Designing a Minibinder for an Alphaproteobacterial Metal-Dependent Hydrolase

A surface rich in aromatic and aliphatic side chains, bordered by arginines and lysines, poses a double problem: a binder must cover the nonpolar groups while accommodating the charges beside them. This largely helical site belongs to a metal-dependent hydrolase from Alphaproteobacteria, and the sequence shown may be one domain of the protein.

Target sequence: MEGEPVGIVIRYPRIDFSKVRAHWAPNIAFAQFQNATSIIPAPVEPWLIKVLNIAMERLPAGSEQLREDMAAFIGQESQHYRQHQKFNKVIAAQGYPRLAEFEKKLADDLDAFLKNRSLKFMLAYADGFESLGAVQGGIWFERMDALIEGADPNAVAFWKWHMAEEFEHREVCFQIYHRIYSRGLWGRIWNGYFYRVYGCLYAMVHLRGFMDRMFSYLIEQDKKSMTPAEQAALDRDIKALNNFQLRVFFPQLLKNLLPWYDPGKKPTPPGLFDFLRQFEKSGPAEA

Starting binder, 82 residues: MENFFDFLFKKLKKILKKLFKVFKDDDDDDDDDFEKIAKNIFNDDDDDDDDDKDKVSKVFKLFFELFAFMNFVIKISIEKFE

A model of the two together, with the target as the first chain:
Amino acid sequence: MEGEPVGIVIRYPRIDFSKVRAHWAPNIAFAQFQNATSIIPAPVEPWLIKVLNIAMERLPAGSEQLREDMAAFIGQESQHYRQHQKFNKVIAAQGYPRLAEFEKKLADDLDAFLKNRSLKFMLAYADGFESLGAVQGGIWFERMDALIEGADPNAVAFWKWHMAEEFEHREVCFQIYHRIYSRGLWGRIWNGYFYRVYGCLYAMVHLRGFMDRMFSYLIEQDKKSMTPAEQAALDRDIKALNNFQLRVFFPQLLKNLLPWYDPGKKPTPPGLFDFLRQFEKSGPAEA
Amino acid sequence: MENFFDFLFKKLKKILKKLFKVFKDDDDDDDDDFEKIAKNIFNDDDDDDDDDKDKVSKVFKLFFELFAFMNFVIKISIEKFE
């Protein structure tokens, strides 16, 4: 389509988190769910960069465009994890110090993958993680309006920026995995589908375990200072969030497990690239 | 009363555990840390000692189970929110 950017663009957002509250959205459960979600990219994305650097050495001849896309992906992920580290410090300082423990445990798991798992596993996991992000990119631009209405505009801009870039680079890990492992008919069936789905499921289950524990911790902390009426309102917000996830997020997530799954064929959410253009006039920020 | 997502992910976790056993030879490393991570993921009631040695047949059976599960979830998601 004419009018969309050519290739993956590295952007340097300058979003001020200093006044972002932990309860930055009217649905408190949604805000805390996103705060837990923010812990995950902080260790995963530096790990992805390491995995892609290893994969660079394994690409077959004729992969020049993919190498360019990988370099841009690495540039985007470098900005993603740095911004999440900043956001996470602001949230944790507001009475949630144990978030750092969960972040470290996840980092330790990923370091163990680097030591103990094959590149095939790590790329299948990486594609699974990126495929989750691509689903979120669509949802944040098409289905999130009710949840973000009235929310802190800095937190909303932060999440939209990251999720839009997840959509933009959605094919990179998929292409790396298939370029290396989906060779020949058997390779396309066994590695290209069955093993890929195994890696995707591994990422889903592994990361869901962290999400459940972190979200429970955040909700438990919040309830300590709440009246019974406030707790009941929070429980209603949790129920609304769960219904949204079941109706909107989870069915789309399961489509990533289909044999014809191709992230390149996902339609572009309206306004996604227009939104990203606001971050293209900044250069690298000082630390 | 467990929430519905706990039920869904418990089922996915069981399928994954069986897939892990099938694919471990394709991804076998010598380090104990891998087993610790797997234990943390699969830490629930575990009765999945399986003597089936035909990888291809087992993978097709597990993916048939996975597709049946996915179809079930999609139907429920549509019906609940109509």

All structures and changes in binding described here are computed, not measured. Every replacement is made in the binder, and each mutant is built from and compared with the incumbent, the best design so far.

The binder's first helix initially runs along the target from Leu246 and Phe250 to Tyr198 and Trp190. An acidic loop meets target Arg117, a short second helix follows, and the third helix lies against target Phe194, Leu254 and Leu257.

1. D33T probably makes no real difference to predicted affinity. Asp33, in the second helix, only grazes target Ala112 and Asn116, and threonine only grazes target Trp190. Neither offers much to the interface, and the starting design remains the incumbent.

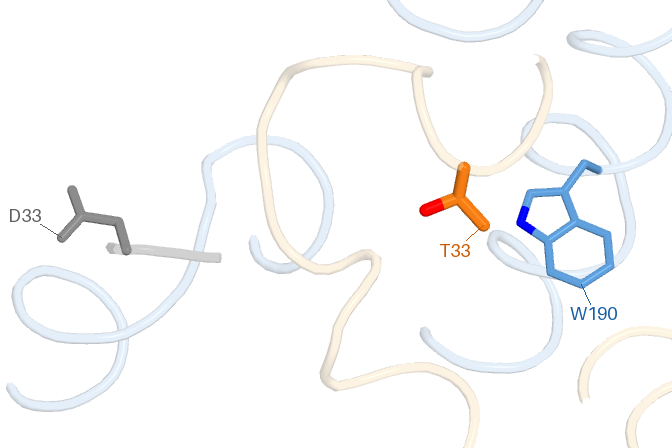
D33T near target Trp190, with the old binder laid onto the new pose, the old side chain gray, the new one orange and target residues blue. Dashes in these pictures mark polar contacts in a single prediction; the text follows the consensus of the predictions, so the two can differ.

2. In the D33Y, F34V, V59H, F63L mutant, the predicted interaction is greatly weakened. Binder Phe34 had rested on target Arg117, Val59 on Trp190 and Phe194, and Phe63 on Tyr193, Phe194 and Val197. The mutant cannot be placed reliably, so its contacts are unknown. Losing aromatic surface and putting polar histidine against nonpolar rings are plausible costs, but the replacements cannot be judged separately.

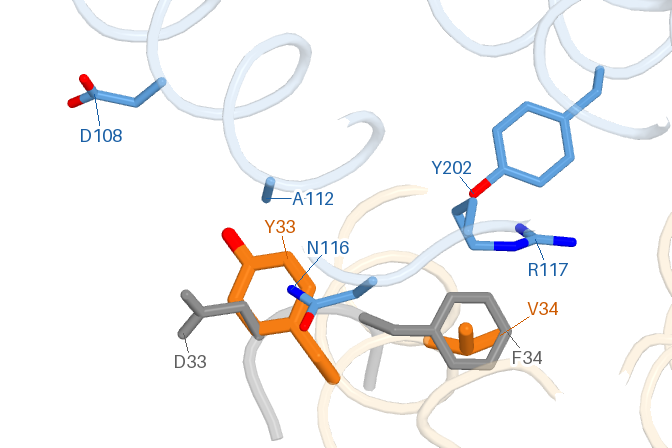
F34V and D33Y, with target Asp108, Ala112, Asn116, Arg117 and Tyr202.

3. With F5Y and F20I in the binder, predicted binding rises, and this mutant becomes the incumbent. Both lie in the first helix and keep their partners: Tyr5 packs against target Arg208, Gln245, Leu246 and Phe250, and Ile20 against target Tyr198 and Tyr202. Binder Leu12 also reaches target Leu201. Tyrosine may suit its partly polar surroundings, and isoleucine may let the helix settle, but either could account for the gain.

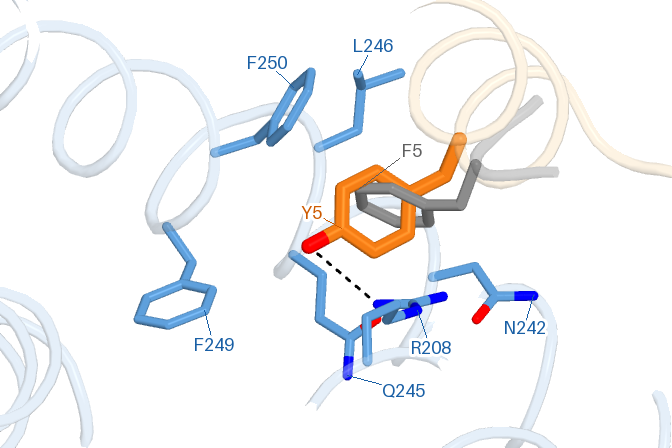
F5Y among target Arg208, Asn242, Gln245, Leu246, Phe249 and Phe250.

4. For N3V with I20W, computed affinity is diminished. Asn3, near the binder's amino terminus, had brushed target Asn242, whereas valine finds no steady partner. Trp20 keeps target Tyr198 but loses Tyr202. The pose shifts, and binder Asp6 loses its salt bridge to target Arg208. Tryptophan may be too bulky where phenylalanine and isoleucine fit, although it is not tested alone.

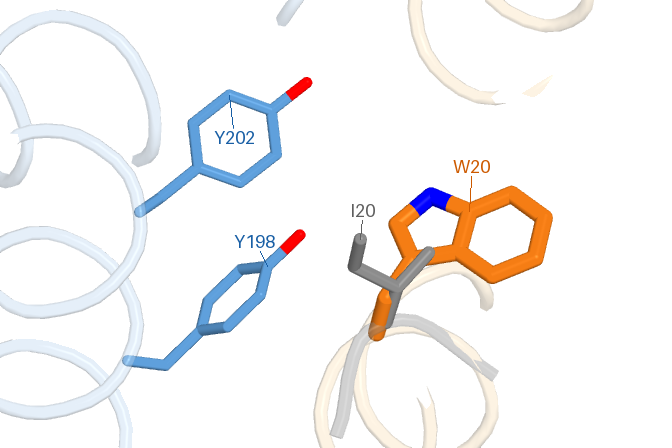
I20W beside target Tyr198 and Tyr202.

5. L16D is predicted to weaken the interaction severely. Leu16, midway along the first helix, sits among target Tyr198, Leu201, Tyr202 and Val205. In a shifted pose, aspartate forms a salt bridge with target Arg117 and a hydrogen bond with Tyr198, but leaves Leu201 and Val205. Binder Phe4 and Tyr5 lose packing as well. The new polar contacts apparently cannot repay the cost of putting a charge in a hydrophobic patch.

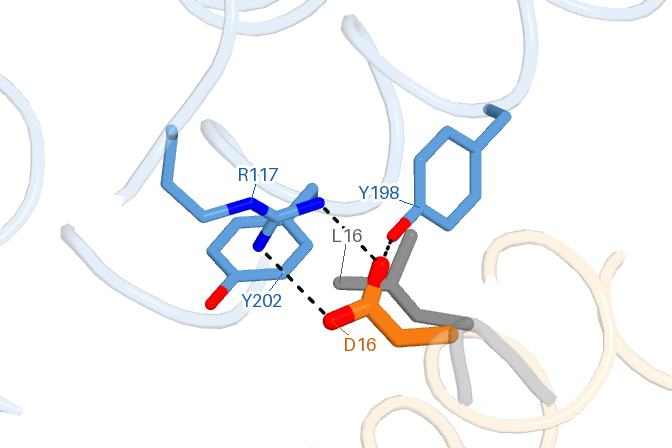
L16D with target Arg117, Tyr198 and Tyr202, the old binder laid onto the new pose.

6. K17E, D28N, F81P and E82D together bring a probable gain in predicted affinity, giving a new incumbent. Binder position 17 has no steady partner before or after, and loop position 28 still only skims target Ser118 and Lys120. In the tail, Pro81 gives up phenylalanine's packing on target Leu246 and Arg247, while Asp82 just reaches target Asn243. Elsewhere, binder Phe9 gains target Val205 and Val56 gains Trp190, but other contacts disappear. The contacts do not clearly explain the improvement.

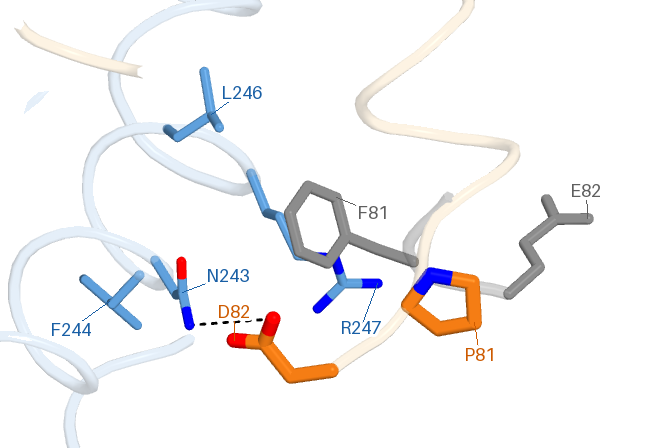
F81P and E82D near target Asn243, Phe244, Leu246 and Arg247.

7. In the V59T mutant, the modelled interaction is preserved. Threonine, branched like valine and similar in size, packs against the same target Trp190 and Phe194 from the third helix. Some contacts of the acidic loop lapse without evident cost. The incumbent stays.

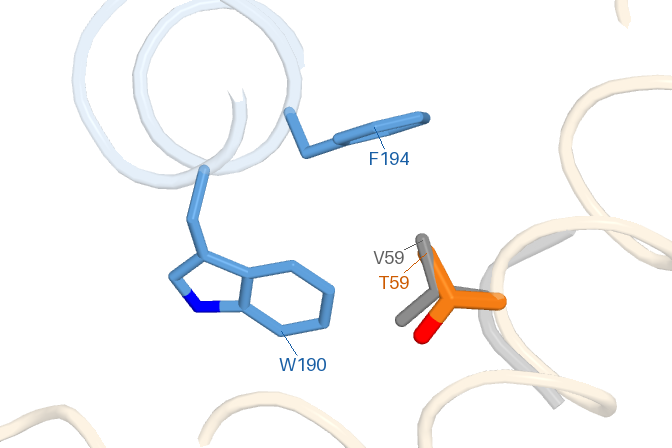
V59T against target Trp190 and Phe194.

8. F67Y leaves predicted binding flat and is not kept. This third-helix ring still packs on target Tyr193 and Pro259, and the new hydroxyl hydrogen-bonds to Tyr193. That bond may merely replace one that each group would otherwise make with water.

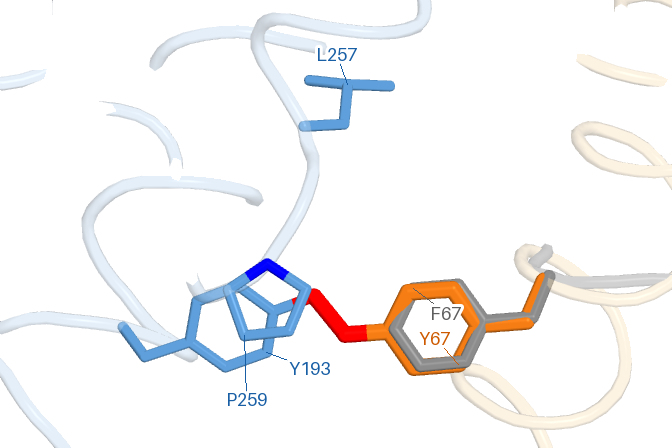
F67Y with target Tyr193, Leu257 and Pro259.

9. With L66W, expected affinity falls far below the incumbent's. Leu66, in the third helix, makes only glancing contact with target Val197, Leu201 and Leu257, and the mutant has no dependable pose. Light contact need not mean spare room: the indole may crowd the target or the binder's own helices.

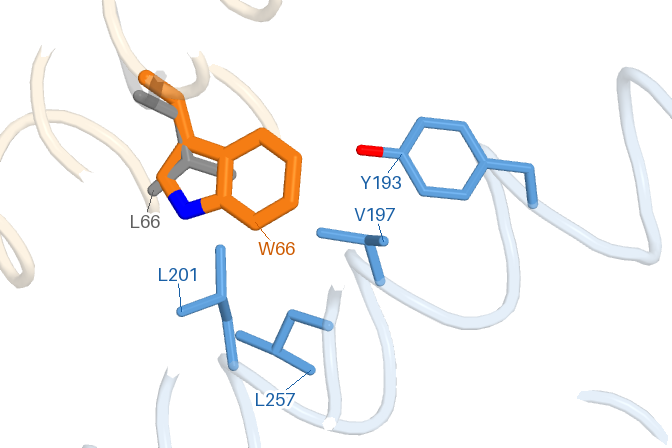
L66W with target Tyr193, Val197, Leu201 and Leu257.

10. D27E with N28Q is predicted to leave the interaction essentially alone. Each lengthens a loop side chain by one methylene group. Glu27 keeps the salt bridge to target Arg117 and still hydrogen-bonds with Ser118, while Gln28 only brushes target Lys120. The loop seems able to absorb the extra length, and the incumbent stands.

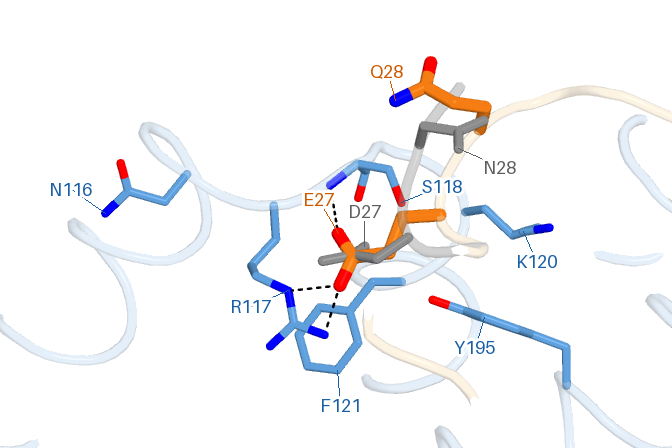
D27E and N28Q near target Arg117, Ser118 and Lys120.

11. D31Q probably changes predicted affinity very little and is not retained. Loop residue Asp31 forms a salt bridge with target Arg58, whereas glutamine lies loosely beside target Ile180, Tyr181 and Arg183. The bridge seems dispensable, perhaps because neighboring aspartates supply ample negative charge.

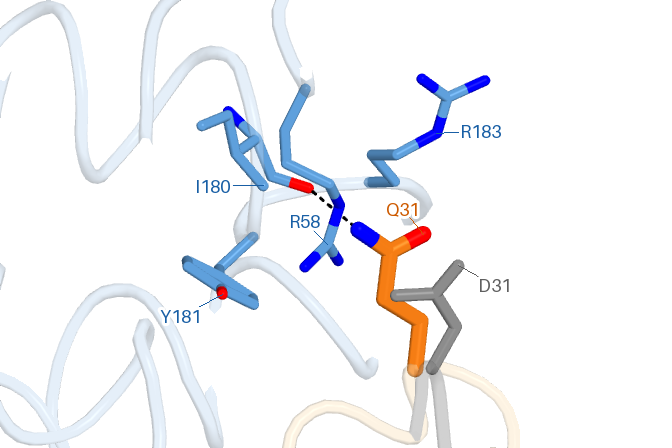
D31Q with target Arg58, Ile180, Tyr181 and Arg183.

12. In the F9Y, F60W mutant, the computed interaction is weakened. Phe9, in the first helix, packs on target Met204, Val205, Arg208 and Phe250. Tyrosine hydrogen-bonds to the backbone of Val205 but loses Met204 and Phe250. In the third helix, Trp60 keeps phenylalanine's contact with target Phe194. The hydroxyl may draw ring 9 away from its nonpolar partners, though F60W could share the blame.

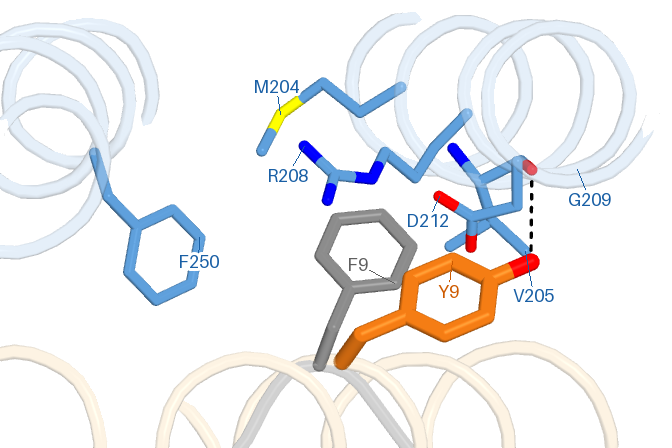
F9Y with target Met204, Val205, Arg208 and Phe250.

13. F9W raises predicted binding and is carried forward. Tryptophan keeps all of phenylalanine's partners and extends to target Leu253. Binder Leu8 regains target Phe250, and binder Phe69 gains target Leu254. Because this replacement stands alone, the gain belongs to it, and the likely reason is that the broader ring fills the hydrophobic pocket more completely.

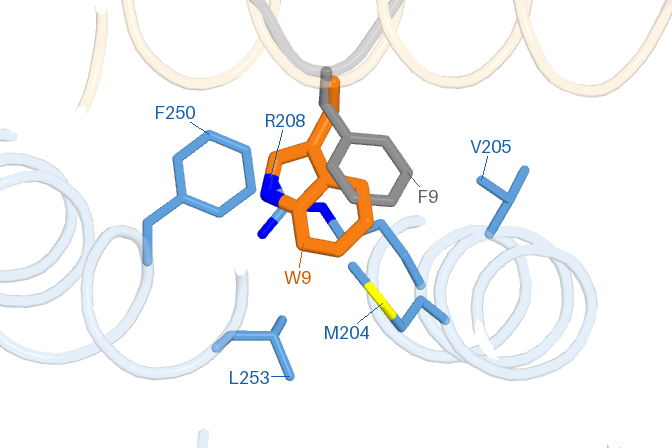
F9W among target Met204, Val205, Arg208, Phe250 and Leu253.

14. For L12F, I37T, L66F and D82E together, predicted affinity is sharply diminished. In the first helix, Phe12 adds target Met204 and Leu254 to leucine's Leu201 and Phe250, but binder Trp9 loses Val205. Thr37, in the second helix, gives up isoleucine's packing on target Trp190. Phe66 still meets target Leu257, and position 82 remains marginal. Crowding by the new rings would agree with the L66W result, but lost packing at position 37 may matter too.

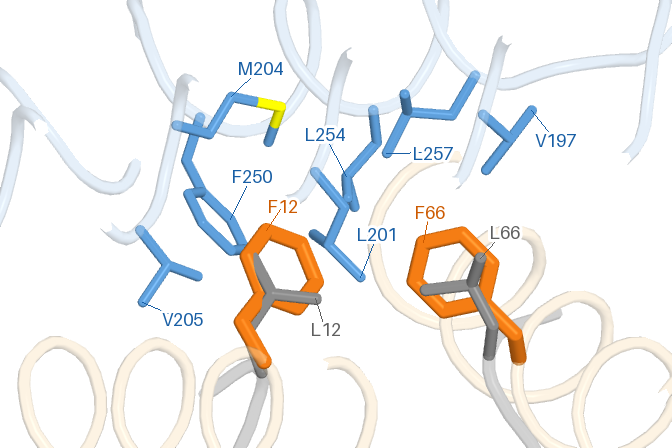
L12F and L66F with target Leu201, Met204, Phe250, Leu254 and Leu257.

15. F67Y, now in the Trp9 background, is again predicted to leave the interaction much as it is. Tyrosine keeps the packing on target Tyr193 and Pro259 and adds the same hydrogen bond to Tyr193. The shared ring appears to be what counts, and Phe67 stays.

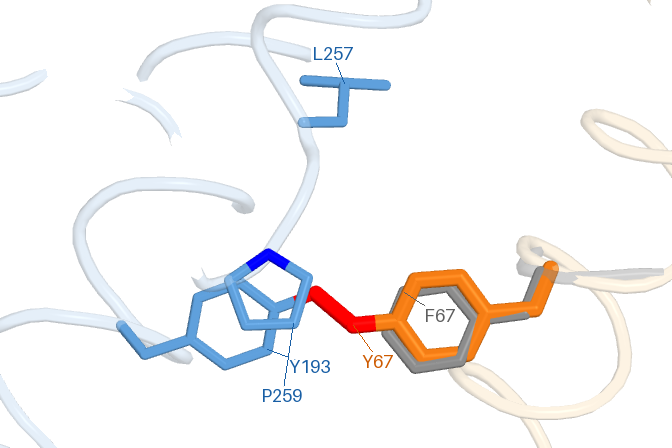
F67Y beside target Tyr193, Leu257 and Pro259.

16. V59T in this background probably makes no real difference to modelled affinity. Threonine again matches valine's contacts with target Trp190 and Phe194, suggesting that a small branched shape suffices with or without a hydroxyl. Val59 stays.

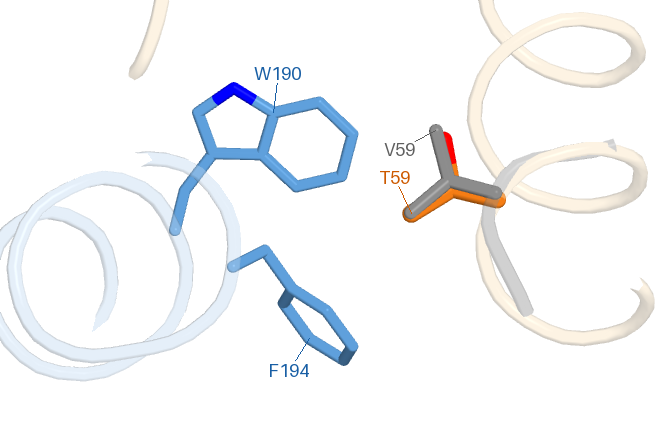
V59T beside target Trp190 and Phe194.

17. In the L8F, F34L, L66I, P81A mutant, the predicted interaction is weakened. Phe8 adds target Leu254 to Phe250. Leu34 keeps target Trp186, hydrogen-bonds to it through the backbone, and reaches Trp190. However, Ile66 loosens the contact with target Leu257, and Ala81 loses proline's backbone hydrogen bond to target Arg247. Binder Tyr5 also loses target Leu246, and Asp6 its salt bridge to Arg208. These losses may outweigh the gains, but no single cause is isolated.

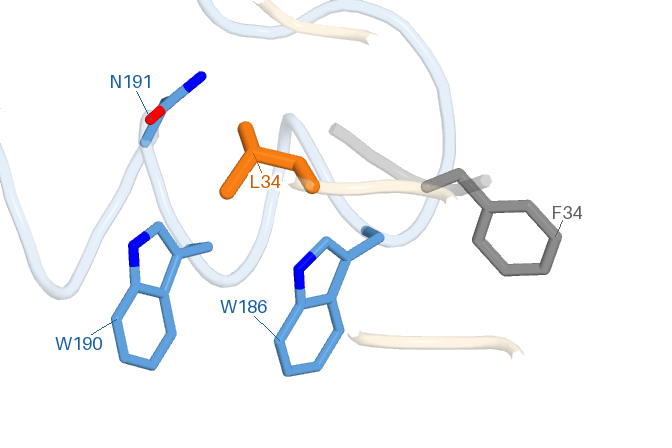
F34L with target Trp186, Trp190 and Asn191, the old binder laid onto the new pose.

The best design overall is mutant 13, carrying F5Y, F9W, K17E, F20I, D28N, F81P and E82D. Its interface is modelled with confidence, and its predicted binding is far better than that of the starting design.

Final binder: MENFYDFLWKKLKKILEKLIKVFKDDDNDDDDDFEKIAKNIFNDDDDDDDDDKDKVSKVFKLFFELFAFMNFVIKISIEKPD

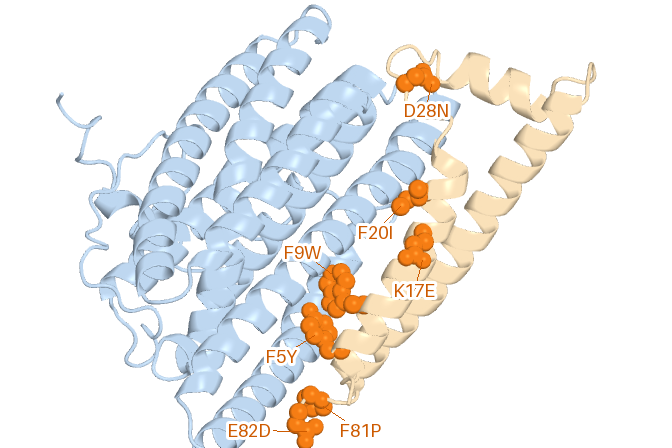
The whole final complex, with the target pale blue, the binder pale orange and side chains that differ from the start as orange spheres.

For this target, the predictions favor a well-fitted hydrophobic face on the binder's first and third helices. Position 9 benefits from tryptophan in the pocket bounded by target Met204, Phe250 and Leu253. Position 16 is well served by leucine against target Tyr198, Leu201, Tyr202 and Val205. Tyr5 and Ile20 are favored as a pair, while Leu12, Phe23, Phe63 and Met70 extend the nonpolar surface. Position 59 accepts valine or threonine, and position 67 phenylalanine or tyrosine. At the margins, acidic binder residues 6 and 27 pair with target Arg208 and Arg117, and the loop tolerates modest polar changes.

The predictions most clearly disfavor aspartate at position 16 and tryptophan at 66, where leucine is the safest choice. Tyr9, Phe12 and Trp20 deserve caution, though each appears only alongside other replacements. An added hydrogen bond or salt bridge is not expected to make up for disturbed hydrophobic packing.